Substitutions in a minibinder against a Prochlorothrix hollandica ATPase

The target is an ATPase from Prochlorothrix hollandica, and the sequence used may be just one domain of it. Its site is largely helical and mixes leucines with polar and charged side chains. Every structure and binding outcome here comes from computation rather than measurement.

Target sequence: MVAGTREPGGKYEEALPLLERSLAIREQELGANDPSTATSLNNLALLYQSMGRYEEALPLFQRAVEIATQTLGPDHPNTQLFKQNLQILRDSLNP

Starting minibinder, 82 residues: SFLEVFLYILLSQESVEEKYSKKFPGNSKKFNDAYSDYNVSVNKLYYELKKLSEKGVSDEELEKIAKEKLSEIEDEFKKEVQ

The predicted pose of the binder on its target:
Amino acid sequence: MVAGTREPGGKYEEALPLLERSLAIREQELGANDPSTATSLNNLALLYQSMGRYEEALPLFQRAVEIATQTLGPDHPNTQLFKQNLQILRDSLNP
Amino acid sequence: SFLEVFLYILLSQESVEEKYSKKFPGNSKKFNDAYSDYNVSVNKLYYELKKLSEKGVSDEELEKIAKEKLSEIEDEFKKEVQ
Repeated sequence: MVAGTREPGGKYEEALPLLERSLAIREQELGANDPSTATSLNNLALLYQSMGRYEEALPLFQRAVEIATQTLGPDHPNTQLFKQNLQILRDSLNP
Repeated sequence: SFLEVFLYILLSQESVEEKYSKKFPGNSKKFNDAYSDYNVSVNKLYYELKKLSEKGVSDEELEKIAKEKLSEIEDEFKKEVQ
């Protein structure tokens, strides 16, 4: 049955260090406030959210929105996408 | 699994950004526009695949769709940034 095939553990555990390393590299090479760094933060937050680790996803989404707003502007499609992701997480935390 | 497809999308997105961000520093507006389009397309693909997974589409089929669509999205990005 497919319902339980997405249980956390194997695939999430393999992906997490890869995305953390990618984020660290981008922070080092491009800076903590680069649009590329914001995308990495959003992706890492999506992974945490998929794992049910909402407390770890929240600050990453918040940071991604902050960076995108400052560098790309509040109306930029990526800024709006990151804000939608943040709101979806907030709604699941505060129904 | 859908998680493997999701991971593939994220790693592909990271690869494109890393690969091209240093090649076009003098074309920041052109790069920003192209990368914005790329990110929108990848995120739309993510939600499309998530919806298909919820409808019971196999992980193998999701992976095929992801590979085909990401290749198309990356090709469009290359054209826009050049």

At the start, the binder's first helix runs from target Lys11 and Tyr12 past Leu46 and Asn43 to Arg26, while its second helix touches target Leu81 and Asn85. Each mutant is compared with the parent, meaning the best design so far, and all substitutions are in the binder.

The first mutant changes serine 15 to lysine, and computed binding goes up. Neither side chain at this first-helix position keeps a steady hold on the target, so any effect is probably indirect. On the second helix, binder Asn32 and Asn39 gain hydrogen bonds to target Ser36 and Thr39, respectively. This mutant becomes the parent.

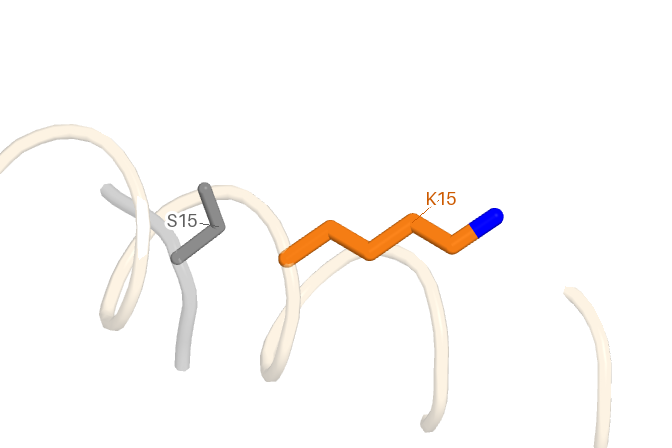
Serine 15 to lysine, with no target residue near enough to draw; close-ups show the old side chain in gray, the new in orange and target residues in blue. These views use one predicted model apiece and draw its polar contacts as dashes; the description keeps to bonds found in a majority of the models.

Changing asparagine 32 to lysine and asparagine 43 to glutamine, both on the second helix, makes the modelled interaction stronger. Lys32 trades the hydrogen bond to target Ser36 for a salt bridge with target Asp34, while the longer Gln43 still rests against target Leu81. The charge pairing plausibly helps, though the two substitutions are not separated. Both carry forward.

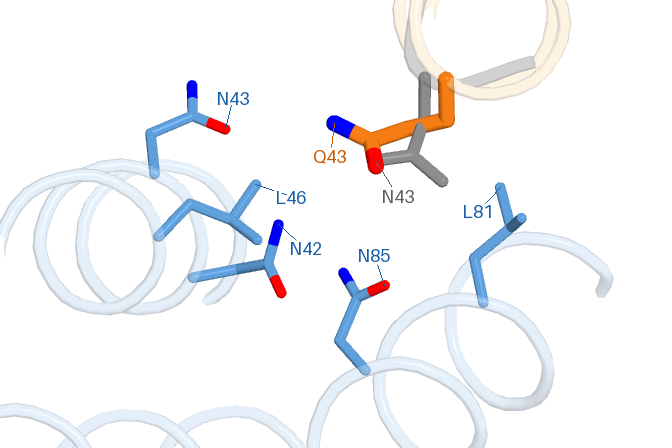
Asparagine 43 to glutamine, with target Asn42, Asn43, Leu46, Leu81 and Asn85.

A mutant with lysine 32 to arginine and tyrosine 47 to phenylalanine comes out behind in the prediction. Arg32 keeps the salt bridge. Phe47, on the second helix, still lies against target Gln84 and Ile88 but lacks the hydroxyl to hydrogen-bond with target Asn85. The binder's hydrogen bonds to target Asn78 also disappear. These polar losses may explain the drop, and the parent stays.

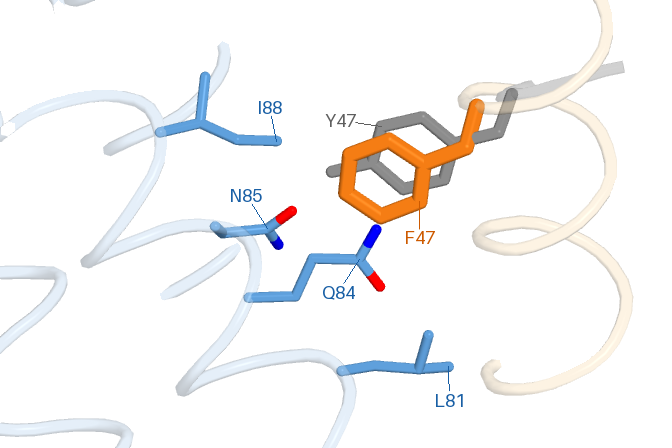
Tyrosine 47 to phenylalanine, with target Leu81, Gln84, Asn85 and Ile88.

Leucine 11 to methionine with tyrosine 46 to arginine is predicted to strengthen binding. On the first helix, Met11 covers target Ala15 as leucine did. On the second, Tyr46 had no lasting contact, whereas Arg46 lies along target Leu46 and hydrogen-bonds to target Asn85. Arginine's long stem and polar tip seem suited to this mixed surface. The pair enters the parent.

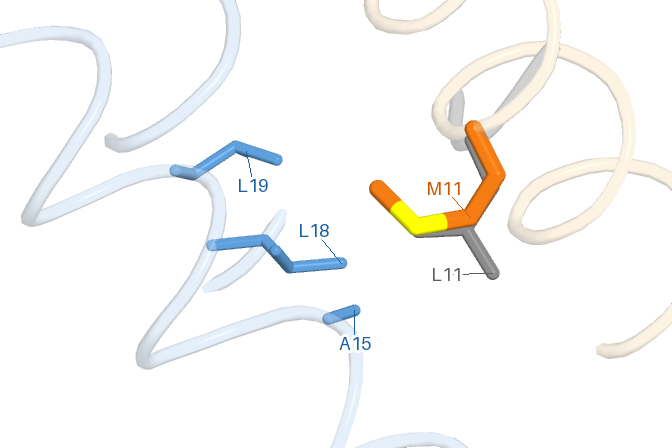
Leucine 11 to methionine, with target Ala15, Leu18 and Leu19.

With leucine 3 to asparagine and glutamate 17 to tyrosine, the mutant is superior by the score. Asn3, near the start of the first helix, replaces nonpolar contact with target Pro8 and Tyr12 with a hydrogen bond to that tyrosine. Further along, Tyr17 gives up glutamate's salt bridge to target Arg26 but still leans on it, as aromatic rings often do with arginine. Either could account for the gain, and both are kept.

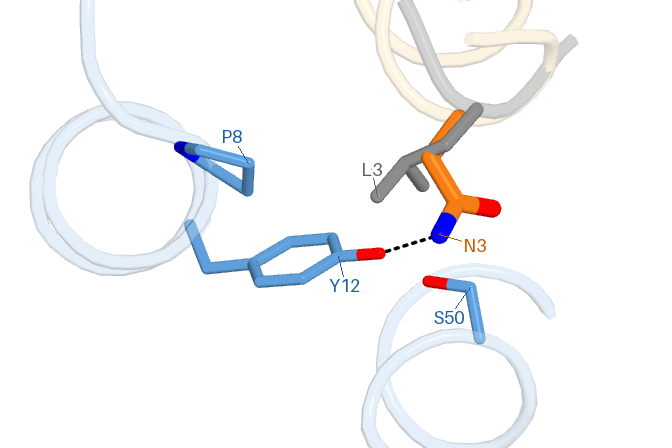
Leucine 3 to asparagine, with target Pro8, Tyr12 and Ser50.

Next come lysine 19 to glutamate and serine 28 to leucine, and computed binding goes down. Neither position, in the first helix and the following loop respectively, steadily touches the target before or after. The contacts leave the loss unexplained, and the parent is unchanged.

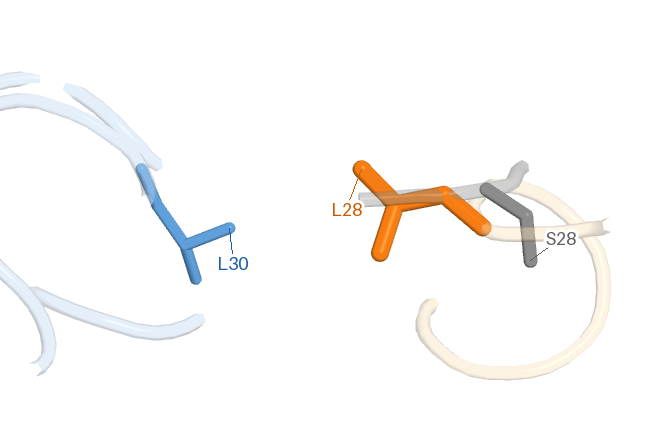
Serine 28 to leucine, with target Leu30.

Glutamate 4 to proline, on its own, makes the modelled interaction much weaker. Glu4 lay against target Lys11 and formed a salt bridge with it, and proline does neither. Binder Asn3 also loses its bond to target Tyr12, and binder Phe6 leaves target Leu46 and Leu47. Beyond removing a charge, proline may distort the start of the helix. It is dropped.

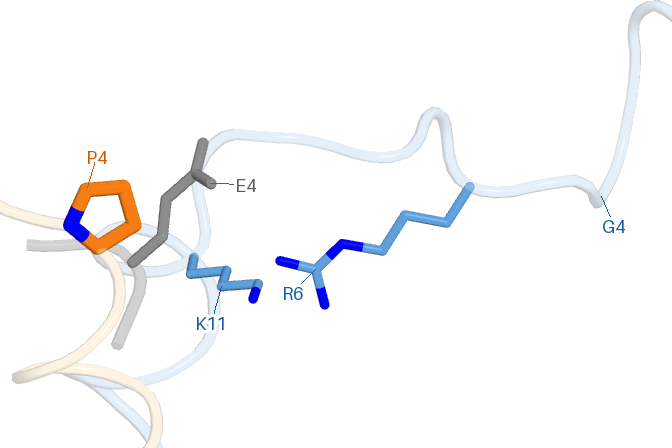
Glutamate 4 to proline, with target Gly4, Arg6 and Lys11.

Tyrosine 17 to alanine with proline 25 to lysine falls far behind in the prediction. Ala17 hardly reaches target Arg26, while Lys25 gives the loop a new contact with target Leu30. Binder Gln13 loses its hydrogen bond to target Asn43, and binder Lys32 loses its salt bridge. Removing the ring is a plausible cause, but a change in loop shape could also contribute. The parent stands.

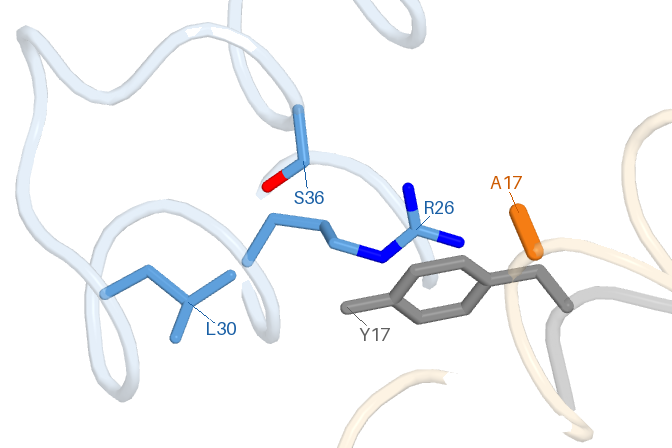
Tyrosine 17 to alanine, with target Arg26, Leu30 and Ser36.

The mutant carrying leucine 7 to valine and serine 21 to leucine, both in the first helix, is inferior by the score. Val7 touches target Lys11 and Tyr12 as leucine did, and position 21 stays out of steady contact. Nearby, binder Asn3 and Glu4 lose their polar links to those target residues, though it is unclear which substitution is responsible. Neither is kept.

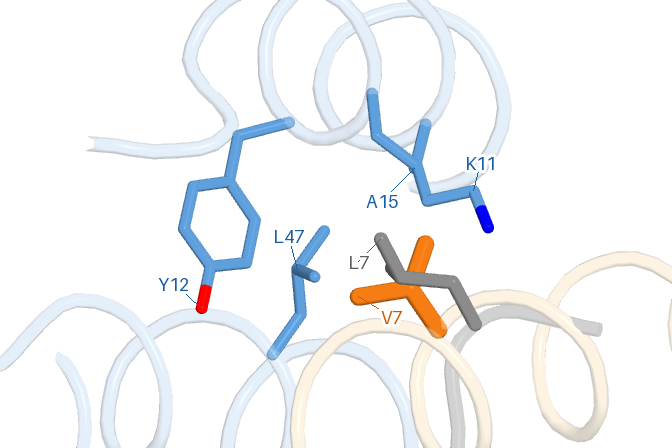
Leucine 7 to valine, with target Lys11, Tyr12, Ala15 and Leu47.

For glutamine 13 to methionine with glutamate 18 to aspartate, computed binding goes down sharply. Met13, midway along the first helix, touches target Asn43 but cannot reproduce glutamine's hydrogen bond, and binder Gln43 loses its own bond to that residue. Position 18 has no steady contact either way. Leaving the target's amide without these partners is a likely cost, and the parent remains.

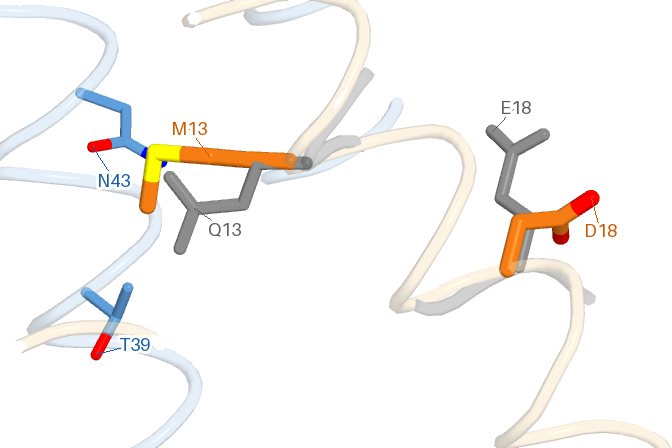
Glutamine 13 to methionine and glutamate 18 to aspartate, with target Thr39 and Asn43.

Phenylalanine 6 to leucine, leucine 7 to valine and glutamate 18 to aspartate together come out ahead in the prediction. Phe6 lay against target Leu46, Leu47 and Ser50, while Leu6 only grazes Leu46 and Ser50. Val7 retains target Tyr12, and Asp18 still has no steady partner. Binder Asn3 gains a hydrogen bond to the backbone of target Ser50, and binder Leu10 reaches target Leu46, so smaller side chains may let the helix settle differently. All three carry forward. Val7 and Asp18 each appeared in a losing mutant, a reminder that a combined outcome is no verdict on each part.

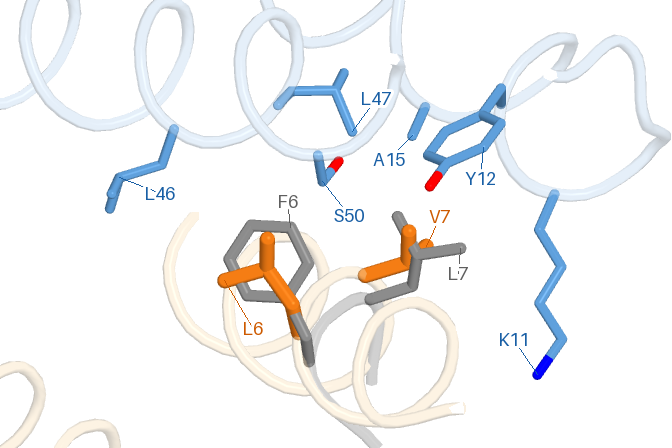
Leucine 7 to valine and phenylalanine 6 to leucine, with target Lys11, Tyr12, Ala15, Leu46, Leu47 and Ser50.

Leucine 6 to phenylalanine with arginine 46 to methionine is predicted to weaken binding greatly. The restored ring presses on target Leu46 and Ser50, but binder Asn3 loses its bond to the Ser50 backbone. Met46 only brushes target Leu46 and forfeits the hydrogen bond to target Asn85. Either loss could matter, and the parent is retained.

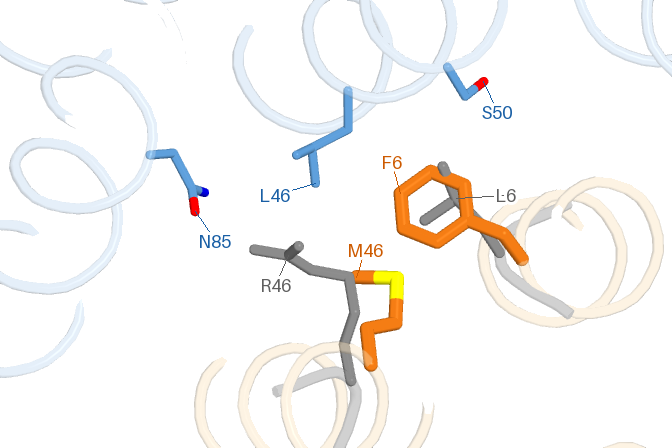
Leucine 6 to phenylalanine and arginine 46 to methionine, with target Leu46, Ser50 and Asn85.

Glutamate 4 to aspartate leaves computed binding about the same. Asp4 stays against target Lys11 and forms a salt bridge that Glu4 lacks in this parent, with no clear benefit. Either acid appears to serve, and Glu4 stays.

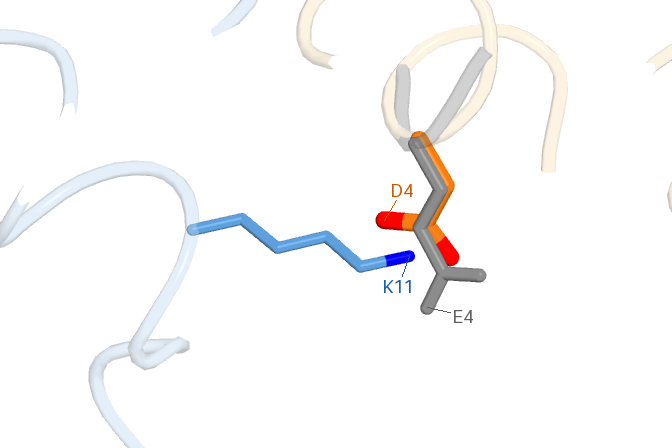
Glutamate 4 to aspartate, with target Lys11.

Combining glutamate 4 to aspartate with proline 25 to lysine also comes out level in the prediction. Asp4 touches target Lys11, Lys25 finds no steady partner, and binder Asn3 loses its bond to target Ser50. The loop seems to tolerate lysine, but neither substitution is adopted.

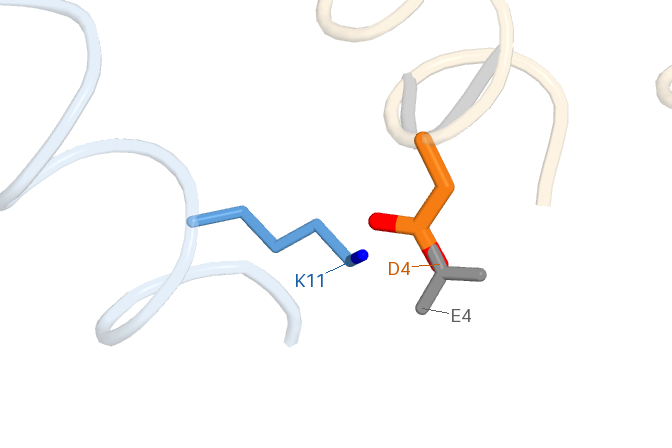
Glutamate 4 to aspartate, with target Lys11.

Tyrosine 17 to alanine with proline 25 to lysine, now made in the current parent, gives a weaker modelled interaction. Ala17 hydrogen-bonds to target Arg26 through its backbone, but the ring contact is gone, as is binder Glu14's salt bridge to that arginine. Lys25 just skims target Leu30. Since Lys25 was tolerated in the preceding mutant, losing the tyrosine is the likelier cause. The parent holds.

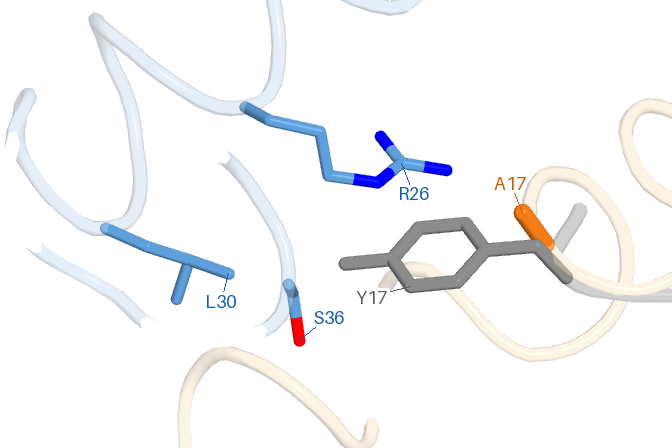
Tyrosine 17 to alanine, with target Arg26, Leu30 and Ser36.

A mutant with glutamine 13 to histidine, asparagine 27 to leucine and arginine 46 to phenylalanine is inferior by the score. His13 makes only faint contact with target Thr39 and Asn43, losing the hydrogen bond, and Phe46 lets go of target Leu46 and Asn85. In the loop, Leu27 sits more fully against target Leu30, apparently without making up for those losses. None is kept.

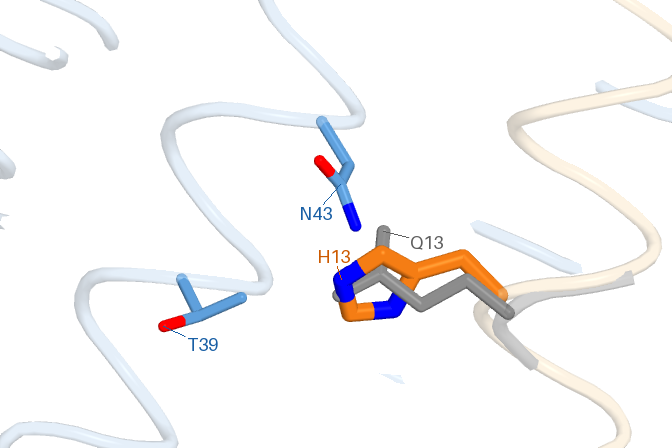
Glutamine 13 to histidine, with target Thr39 and Asn43.

The best design is therefore the parent that acquired Leu6, Val7 and Asp18, and it also carries Asn3, Met11, Lys15, Tyr17, Lys32, Gln43 and Arg46. It is far ahead of the start in computed binding, and its interface is predicted with confidence.

Final sequence: SFNEVLVYILMSQEKVYDKYSKKFPGNSKKFKDAYSDYNVSVQKLRYELKKLSEKGVSDEELEKIAKEKLSEIEDEFKKEVQ

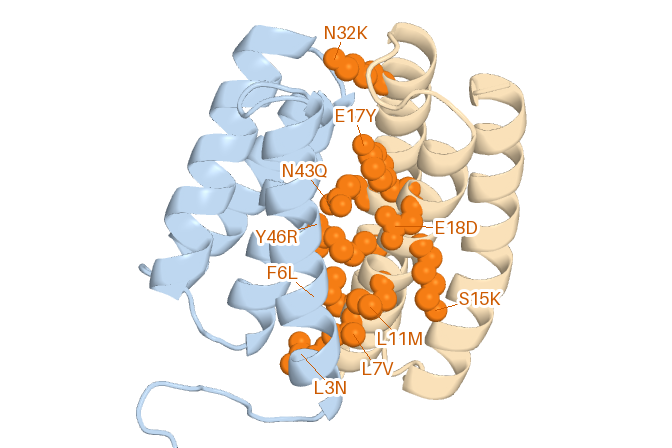
The final complex, with the target in pale blue, the binder in pale orange and side chains that differ from the start as orange spheres.

The predictions favor a first helix with nonpolar residues at its center and polar partners around them. Binder Leu10 sits among target Leu19, Asn43, Leu46 and Leu47, Met11 covers target Ala15 and Leu18, and modest side chains fit at binder positions 6 and 7. Around these, the favored binder has Asn3 bonding to target Tyr12 and Ser50, an acid at position 4 beside target Lys11, Gln13 bonding to target Asn43, and Glu14 and Tyr17 meeting target Arg26.

On the second helix, the predictions favor Lys32 opposite target Asp34, Asn39 bonding to target Asn78, and Val40 against target Pro77 and Leu81. Binder Gln43, Arg46 and Tyr47 each combine packing with a hydrogen bond to target Asn85. Most of these preferences rest on combined substitutions or on modelled contacts alone. The clearest things to avoid are proline at binder position 4 and alanine at 17, followed by side chains at 13, 46 or 47 that give up the hydrogen bonds to target Asn43 and Asn85.